Designing a Minibinder for an IS200-like Transposase Domain

How do you fit a small helical protein against a surface that is both charged and greasy? That is the problem posed by our target, a transposase IS200-like domain-containing protein from Bacteroidota. Its site mixes lysines, arginines and aspartates with aromatic rings, and any polar group that a binder covers must be compensated for the water it loses.

Here is the target: MEGGYRIRDQYKPHFITATVVDWIDVFTRQNHRDCVINSMKYCMQHRGMIVYAYVIMSNHIHMVIQSETGNLSEVLRDFKKFTAKTILDTIQTEPESRRVWMLERFKKATETHSRNKNYQFWKFGNHPKEIYSRKFLWTKINYIHKNPVKAGLVRNIEDYIYSSASNYVLKDGLVDVRLAM

And here is our starting minibinder, 94 residues long: MEDDLEELLSIQNRFHEAFEEFDENIDDADDEDEIEELKAEAEEALSAFEEFKASLSPSSLDNEEMRYIYSRLESQMKQLRRLYGIFLSSLASQ

Predicted complex (target, then binder):
């Protein structure tokens, strides 16, 4: 079903966008942003994921990632599965004023499948763009880091702690990304 | 009304598609036709929301989902207008 936008070279770095169903602003809550951070660290430690850059915005994430073992599609699928399960569980069990209508949206999203899933958290697809040059790599890294400034969240890219901008500018960050050269 | 919620969700989808296209591509667009198309699509999304605001039934905002989506979309469009206005000013002298 995703033929035109799938990852073809499983060893190449890719620019990835994962978007929450209906653009729901789940990541305005810190606990959900931290879930993404923790899942990224897990995949780096245990699944061979290399992260060159990332940003967690209110309703989507961008990453530049690569697989050490040539299974990037599988690693990304596992990442999305872990984050979806954890965040959906948290929405169901912890204080969330938006719970009722959010879960209805996530449940409605499963109606495009005949499978027995109760909820769908991530929109279909990852919009993968293969990184084929150093210039394209830096174009995407800069795009990722500018997101919070364009969104009005911070004045300088390094001020947003839920992105890799601080890793590149300050040599400090929530995730030990591999700095691109 | 439920018609208002369906219309708001349609506008939200249109806005995010236009906004994602605009934001991801505008800094890298070199072709004047591509730049004009990106601006036109962004302006159409903004215009659709303004028309929705003007036609909105007062009672539609009693719904919590409607109220949340509306206020979030309004905030995001204000930010797009600010970025779009700045960009247009720099292009208008060309």
């Amino acid at each position: 079903m995703e033929g035109g936008y799938r990852i073809r070279d499983q060893y190449k770095p890719h620019f990835i966008t994962a978007t929450v169903v209906d653009w729901i602003d789940v990541f305005t809550r810190q606990n959900h942003r931290d879930c993404v951070i923790n899942s990224m660290k897990y995949c780096m430690q245990h699944r061979g994921m290399i992260v060159y850059a990332y940003v967690i915005m209110s309703n989507h994430i961008h990453m530049v990632i690569q697989s050490e073992t040539g299974n990037l599609s599988e690693v990304l699928r596992d990442f999305k599965k872990f984050t979806a399960k954890t965040i959906l569980d948290t929405i169901q069990t912890e204080p969330e004023s938006r719970r009722v209508w959010m879960l209805e949206r996530f449940k409605k999203a499963t109606e495009t499948h005949s499978r027995n899933k109760n909820y769908q958290f991530w929109k279909f697809g990852n919009h993968p763009k293969e990184i084929y040059s150093r210039k394209f790599l830096w174009t995407k890294i800069n795009y990722i880091h500018k997101n919070p400034v364009k969104a009005g969240l911070v004045r300088n890219i390094e001020d947003y702690i839920y992105s890799s901008a601080s890793n590149y500018v300050l040599k400090d960050g929530l995730v030990d990304v591999r700095l691109a050269m | 009304m439920e018609d208002d919620l369906e219309e708001l969700l349609s506008i939200q989808n249109r806005f995010h598609e236009a906004f994602e296209e605009f934001d991801e591509n505008i800094d890298d667009a070199d072709d004047e036709d591509e730049i004009e198309e990106l601006k036109a699509e962004a302006e159409e999304a903004l215009s659709a929301f303004e028309e929705f605001k003007a036609s909105l039934s007062p009672s539609s905002l009693d719904n919590e989902e409607m109220r949340y989506i509306y206020s979030r979309l309004e905030s995001q469009m204000k930010q797009l207008r600010r970025l779009y206005g700045i960009f247009l000013s720099s292009l208008a002298s060309q």

Every structure and every effect on binding is computed, with nothing measured. Each mutant is compared with the baseline, the best design so far. Edits are always in the binder, and I will say when a residue is the target's.

We begin with E21Q, in helix 1, where the glutamate has no stable partner on the target. Predicted affinity is essentially unchanged. The glutamine finds no partner either, and although a few contacts shift elsewhere, this charge seems dispensable. We keep the starting design.

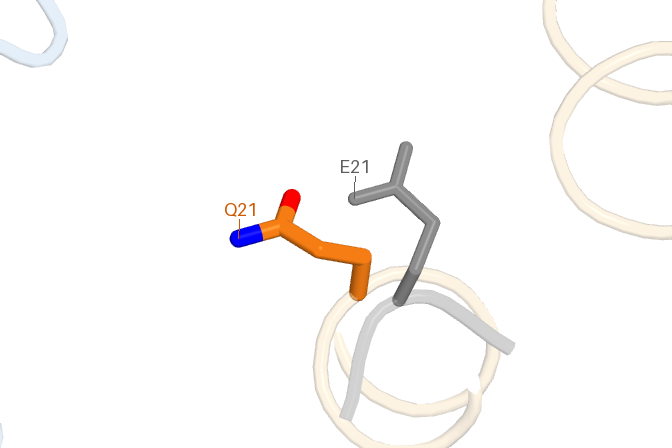
E21Q, with the old side chain gray and the new one orange; target residues, blue in these close-ups, are too distant to appear here. The close-ups each come from a single predicted structure, whose polar contacts are dashed; the description keeps to bonds found in a majority of the models.

Further along that helix, E24D shortens a glutamate that forms salt bridges with the target's K129 and K140 and rests against its Y143. This mutant is predicted to bind far more weakly, and it cannot be placed reliably on the target. Aspartate keeps the charge but is one methylene shorter, so I infer that reach matters here.

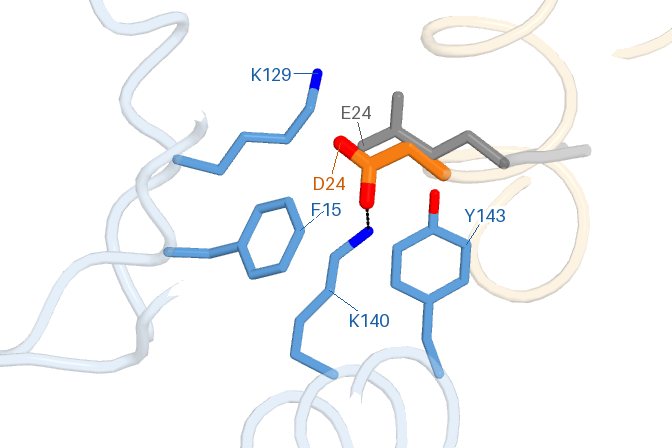
E24D, with target residues F15, K129, K140 and Y143.

E17D shortens another helix 1 glutamate, one without a persistent contact. The calculation is indifferent. The aspartate forms a salt bridge with the target's K123, but such pairs often repay little more than the cost of shedding water. The baseline stands.

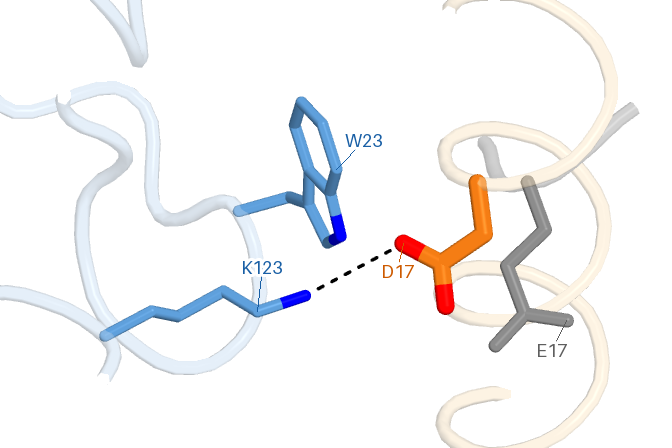
E17D, with target residues W23 and K123.

Over in helix 4, R82K exchanges one positive side chain for another, where the arginine has no lasting hold on the target. Predicted affinity stays about level. The lysine makes no lasting contact either, which probably explains the tolerance, and we retain arginine.

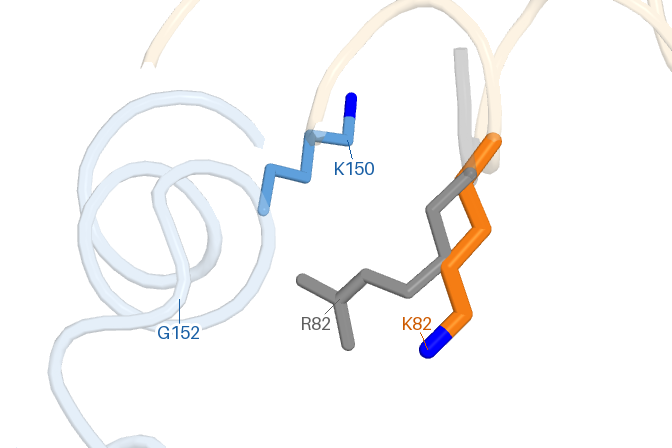
R82K, with target residues K150 and G152.

A turn away, Q79E replaces a glutamine that lies against the target's A151 and hydrogen bonds to its backbone. The edit is computed to be unfavorable, and no trustworthy complex emerges. An amide can donate a hydrogen bond to a backbone carbonyl, whereas a carboxylate cannot, and that may be the difficulty.

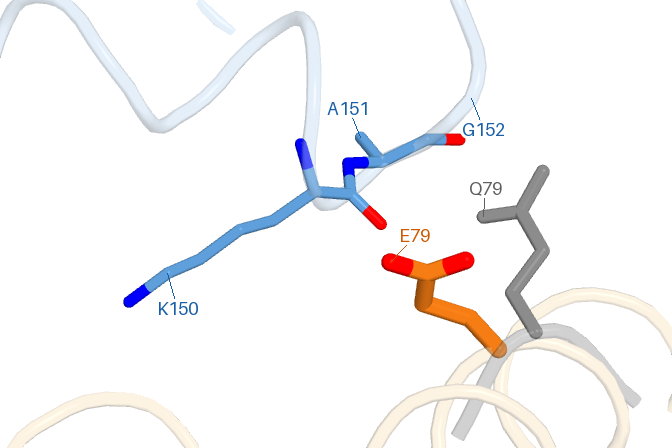
Q79E laid onto the earlier design's pose, with target residues K150, A151 and G152.

L83I, also in helix 4, moves the branch point of a leucine that leans on the target's K150. The edit is computed to be neutral and is set aside. Isoleucine touches the same lysine, suggesting that the exact hydrocarbon shape matters little.

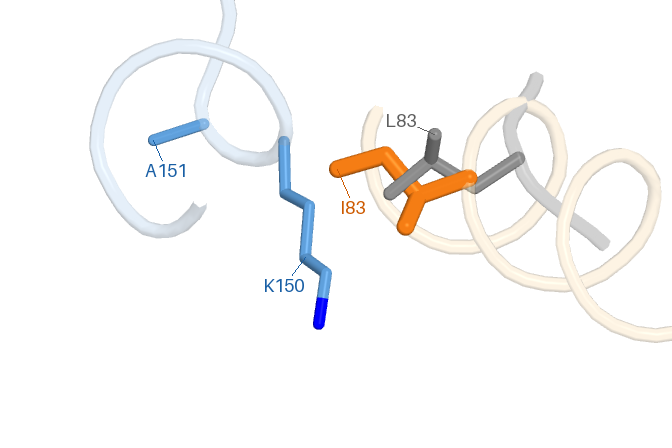
L83I, with target residues K150 and A151.

Now consider Y68D. This helix 4 tyrosine hydrogen bonds to the target's R98 and nestles against both that arginine and the target's W101. Predicted affinity falls. The mutant's placement is uncertain, so we have no new contacts to read. An acid might pair with arginine, but it presumably cannot replace the tyrosine's reach and broad face.

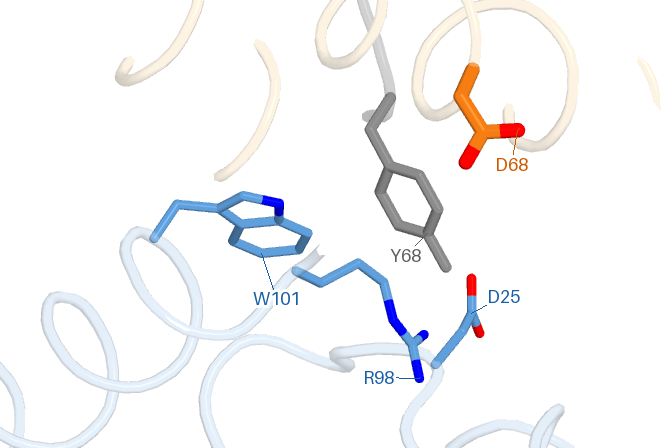
Y68D, with target residues D25, R98 and W101.

Y68F starts from the same tyrosine and the same contacts, and removes the hydroxyl. It is disfavored by the calculation, again without a dependable binding geometry. Taken together, the two mutants suggest that neither a polar group nor a ring is enough alone, and tyrosine supplies both.

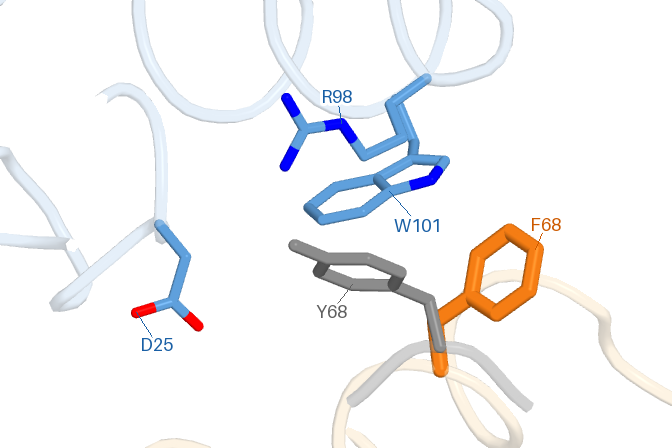
Y68F, with target residues D25, R98 and W101.

Back in helix 1, L9I alters a leucine that only grazes the target's R105. Predicted affinity rises, and this becomes the baseline. The isoleucine now sits against that arginine. The binder's E6 gains a salt bridge to the same arginine, while the binder's E65 loses its own. The binder's N13 and E17 also acquire polar links to the target's D22 and K123, respectively. Perhaps the altered branching seats the whole helix more closely.

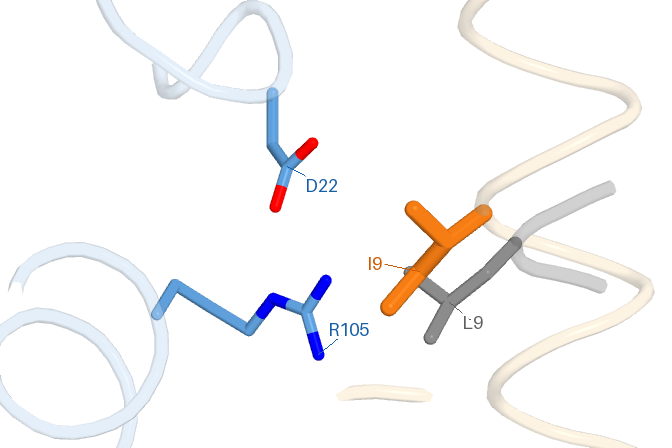
L9I, with target residues D22 and R105.

On this background we meet E17D again, with the glutamate now paired with the target's K123. Predicted affinity hardly moves. Aspartate preserves that salt bridge and adds a hydrogen bond to the target's W23, so an extra contact need not bring a gain. Either acid seems to serve, and glutamate stays.

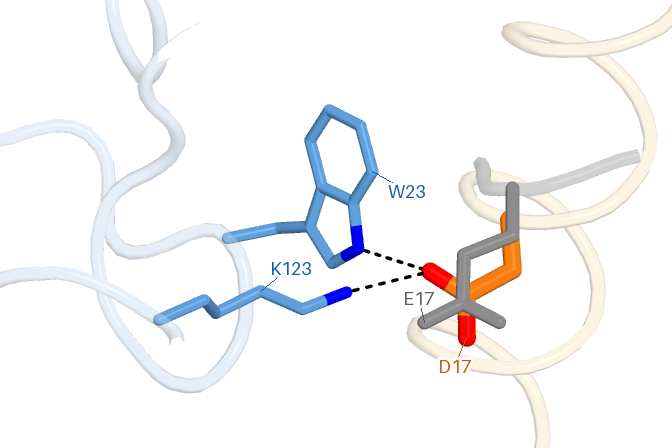
E17D on the L9I background, with target residues W23 and K123.

E20L puts a hydrocarbon in place of a helix 1 glutamate that touches the target's W23 and hydrogen bonds to its Y143. The mutant is predicted to bind more tightly, and we carry it forward. Leucine keeps the tryptophan contact and gives up the hydrogen bond. Nearby, the binder's E24 trades its bridge to the target's K129 for contacts with the target's T17 and H62. A likely reading is that leucine costs less than a charge to bury among these rings.

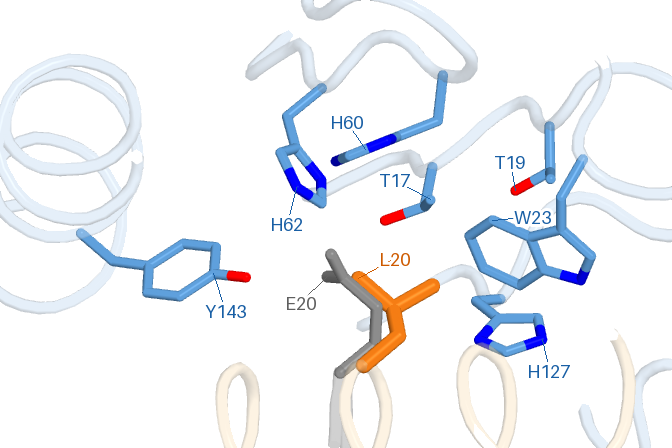
E20L, with target residues including T17, W23, H62 and Y143.

One turn back, H16G removes a side chain that also lies against the target's W23. The calculation finds little difference. Glycine scarcely reaches the ring, while the binder's L20 picks up a contact with the target's T17. The histidine may contribute little, or the adjustment may compensate. It remains in the baseline.

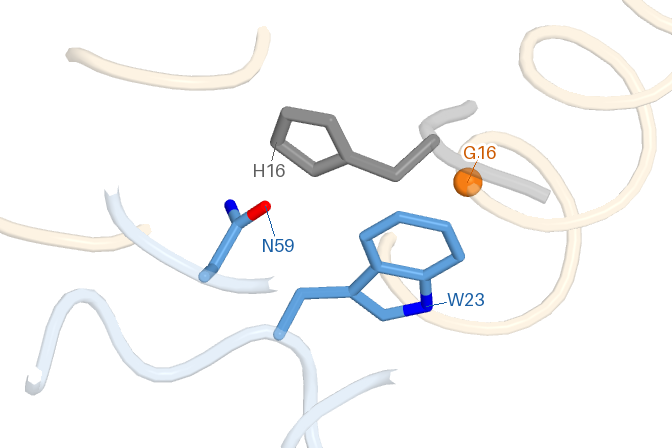
H16G, with target residues W23 and N59.

In helix 4, Q76Y enlarges a glutamine that just brushes the target's N59. Predicted affinity is about the same. The tyrosine finds no consistent partner, so its added surface apparently goes unused, and the edit is not kept.

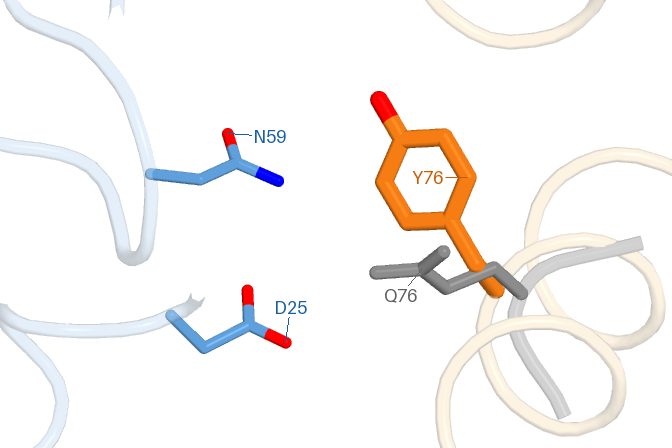
Q76Y, with target residues D25 and N59.

Next is E24L. In the current baseline, this glutamate lies among the target's F15, H62 and Y143, hydrogen bonds to its T17, and makes a backbone hydrogen bond to its K140. The edit is computed to be unfavorable. Leucine retains the backbone bond and the contacts with the target's F15 and Y143, but loses the threonine and histidine. Recalling the aspartate mutant, I infer that this position needs both length and a polar tip.

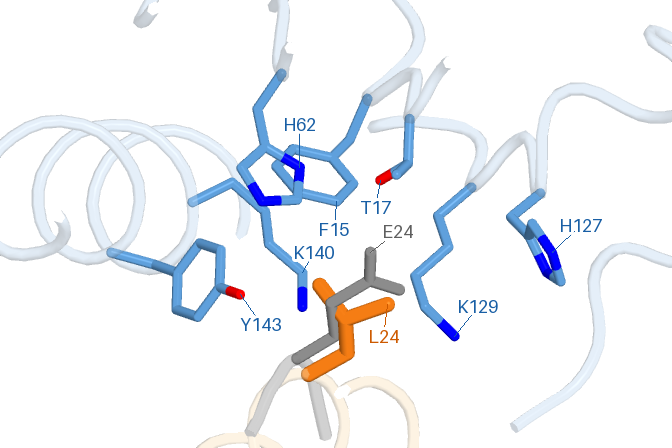
E24L, with target residues including F15, T17, H62, K140 and Y143.

L83E places an acid where the helix 4 leucine rests on the target's K150. Predicted affinity rises sharply, giving us a new baseline. The glutamate still lies along that lysine, and the binder's Q79 now touches it too. Charge complementarity is a plausible reason, and it fits the neutral result with isoleucine. However, no salt bridge appears for the new glutamate, so the contacts explain the size of the gain only partly.

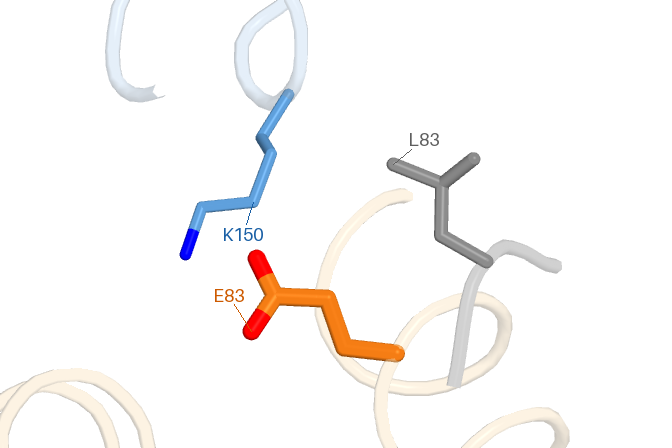
L83E, with the old binder laid onto the new pose beside target residue K150.

L46I takes us to helix 2 and a leucine with no regular contact with the target. The edit is strongly disfavored by the calculation. Isoleucine makes no such contact either, yet the binder's I9, E65 and Y68 lose interactions with the target's D22, R105 and D25, respectively, while the binder's Q79 gains some. Branching next to the backbone may disturb how the helices fit together, although the contacts do not establish that.

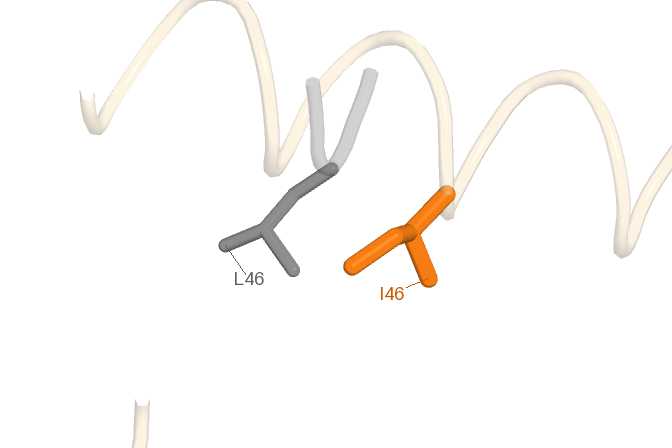
L46I, with no target residue near enough to be drawn.

Now we try Q76Y on the baseline carrying E83, where the glutamine has no settled target contact. Predicted affinity falls steeply. The tyrosine hydrogen bonds to the target's N59, but the binder's I9 and E65 lose contact with the target's D22 and R105, as with L46I. Accommodating the ring may shift the binder. Notice that this edit was neutral on a background differing by a single residue.

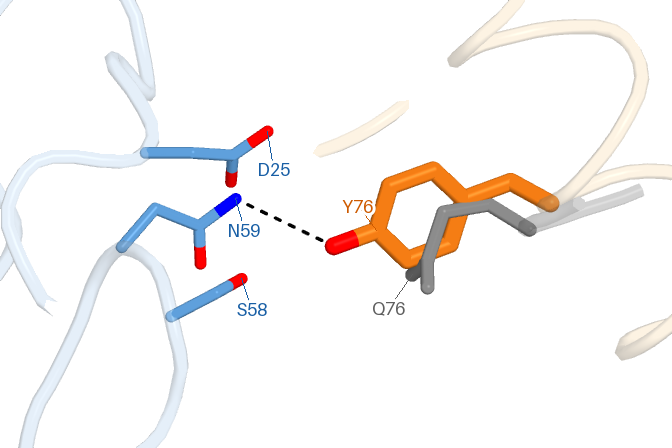
Q76Y on the L83E background, with target residues D25, S58 and N59.

The best design overall therefore carries L9I, E20L and L83E, and it is predicted to bind far more tightly than the start, with a confidently modelled interface.

Here is its sequence: MEDDLEELISIQNRFHEAFLEFDENIDDADDEDEIEELKAEAEEALSAFEEFKASLSPSSLDNEEMRYIYSRLESQMKQLRREYGIFLSSLASQ

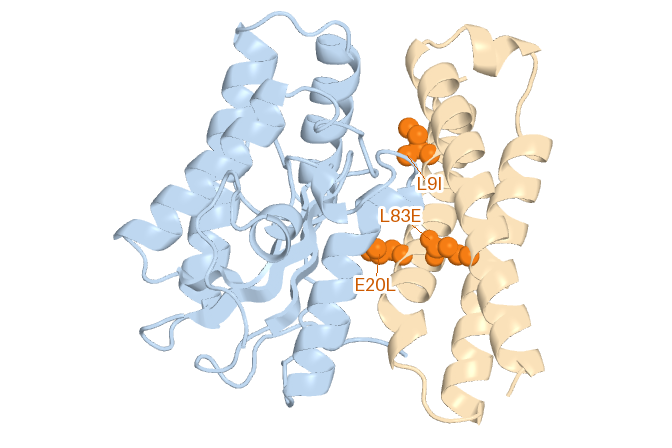
The final complex, with the target pale blue, the binder pale orange and the side chains that differ from the start as orange spheres.

So what does this target want? The predictions favor an interface carried mainly by helices 1 and 4. Along helix 1, they favor isoleucine at position 9 against the target's R105, leucine at 20 against its W23, and glutamate at 24, long enough to lie among the rings and reach the target's T17. Along helix 4, they favor tyrosine at 68 beside the target's D25 and W101, with a neutral glutamine at 79 and a glutamate at 83 beside its K150. Salt bridges surround these contacts, mostly from binder acids, though most were not tested individually.

Binder positions 16, 17, 21 and 82 tolerate the edits tried. The calculations argue against shortening the binder's E24 or making it nonpolar, removing the hydroxyl or ring at 68, putting an acid at 79, placing isoleucine at 46, and adding tyrosine at 76 once E83 is present.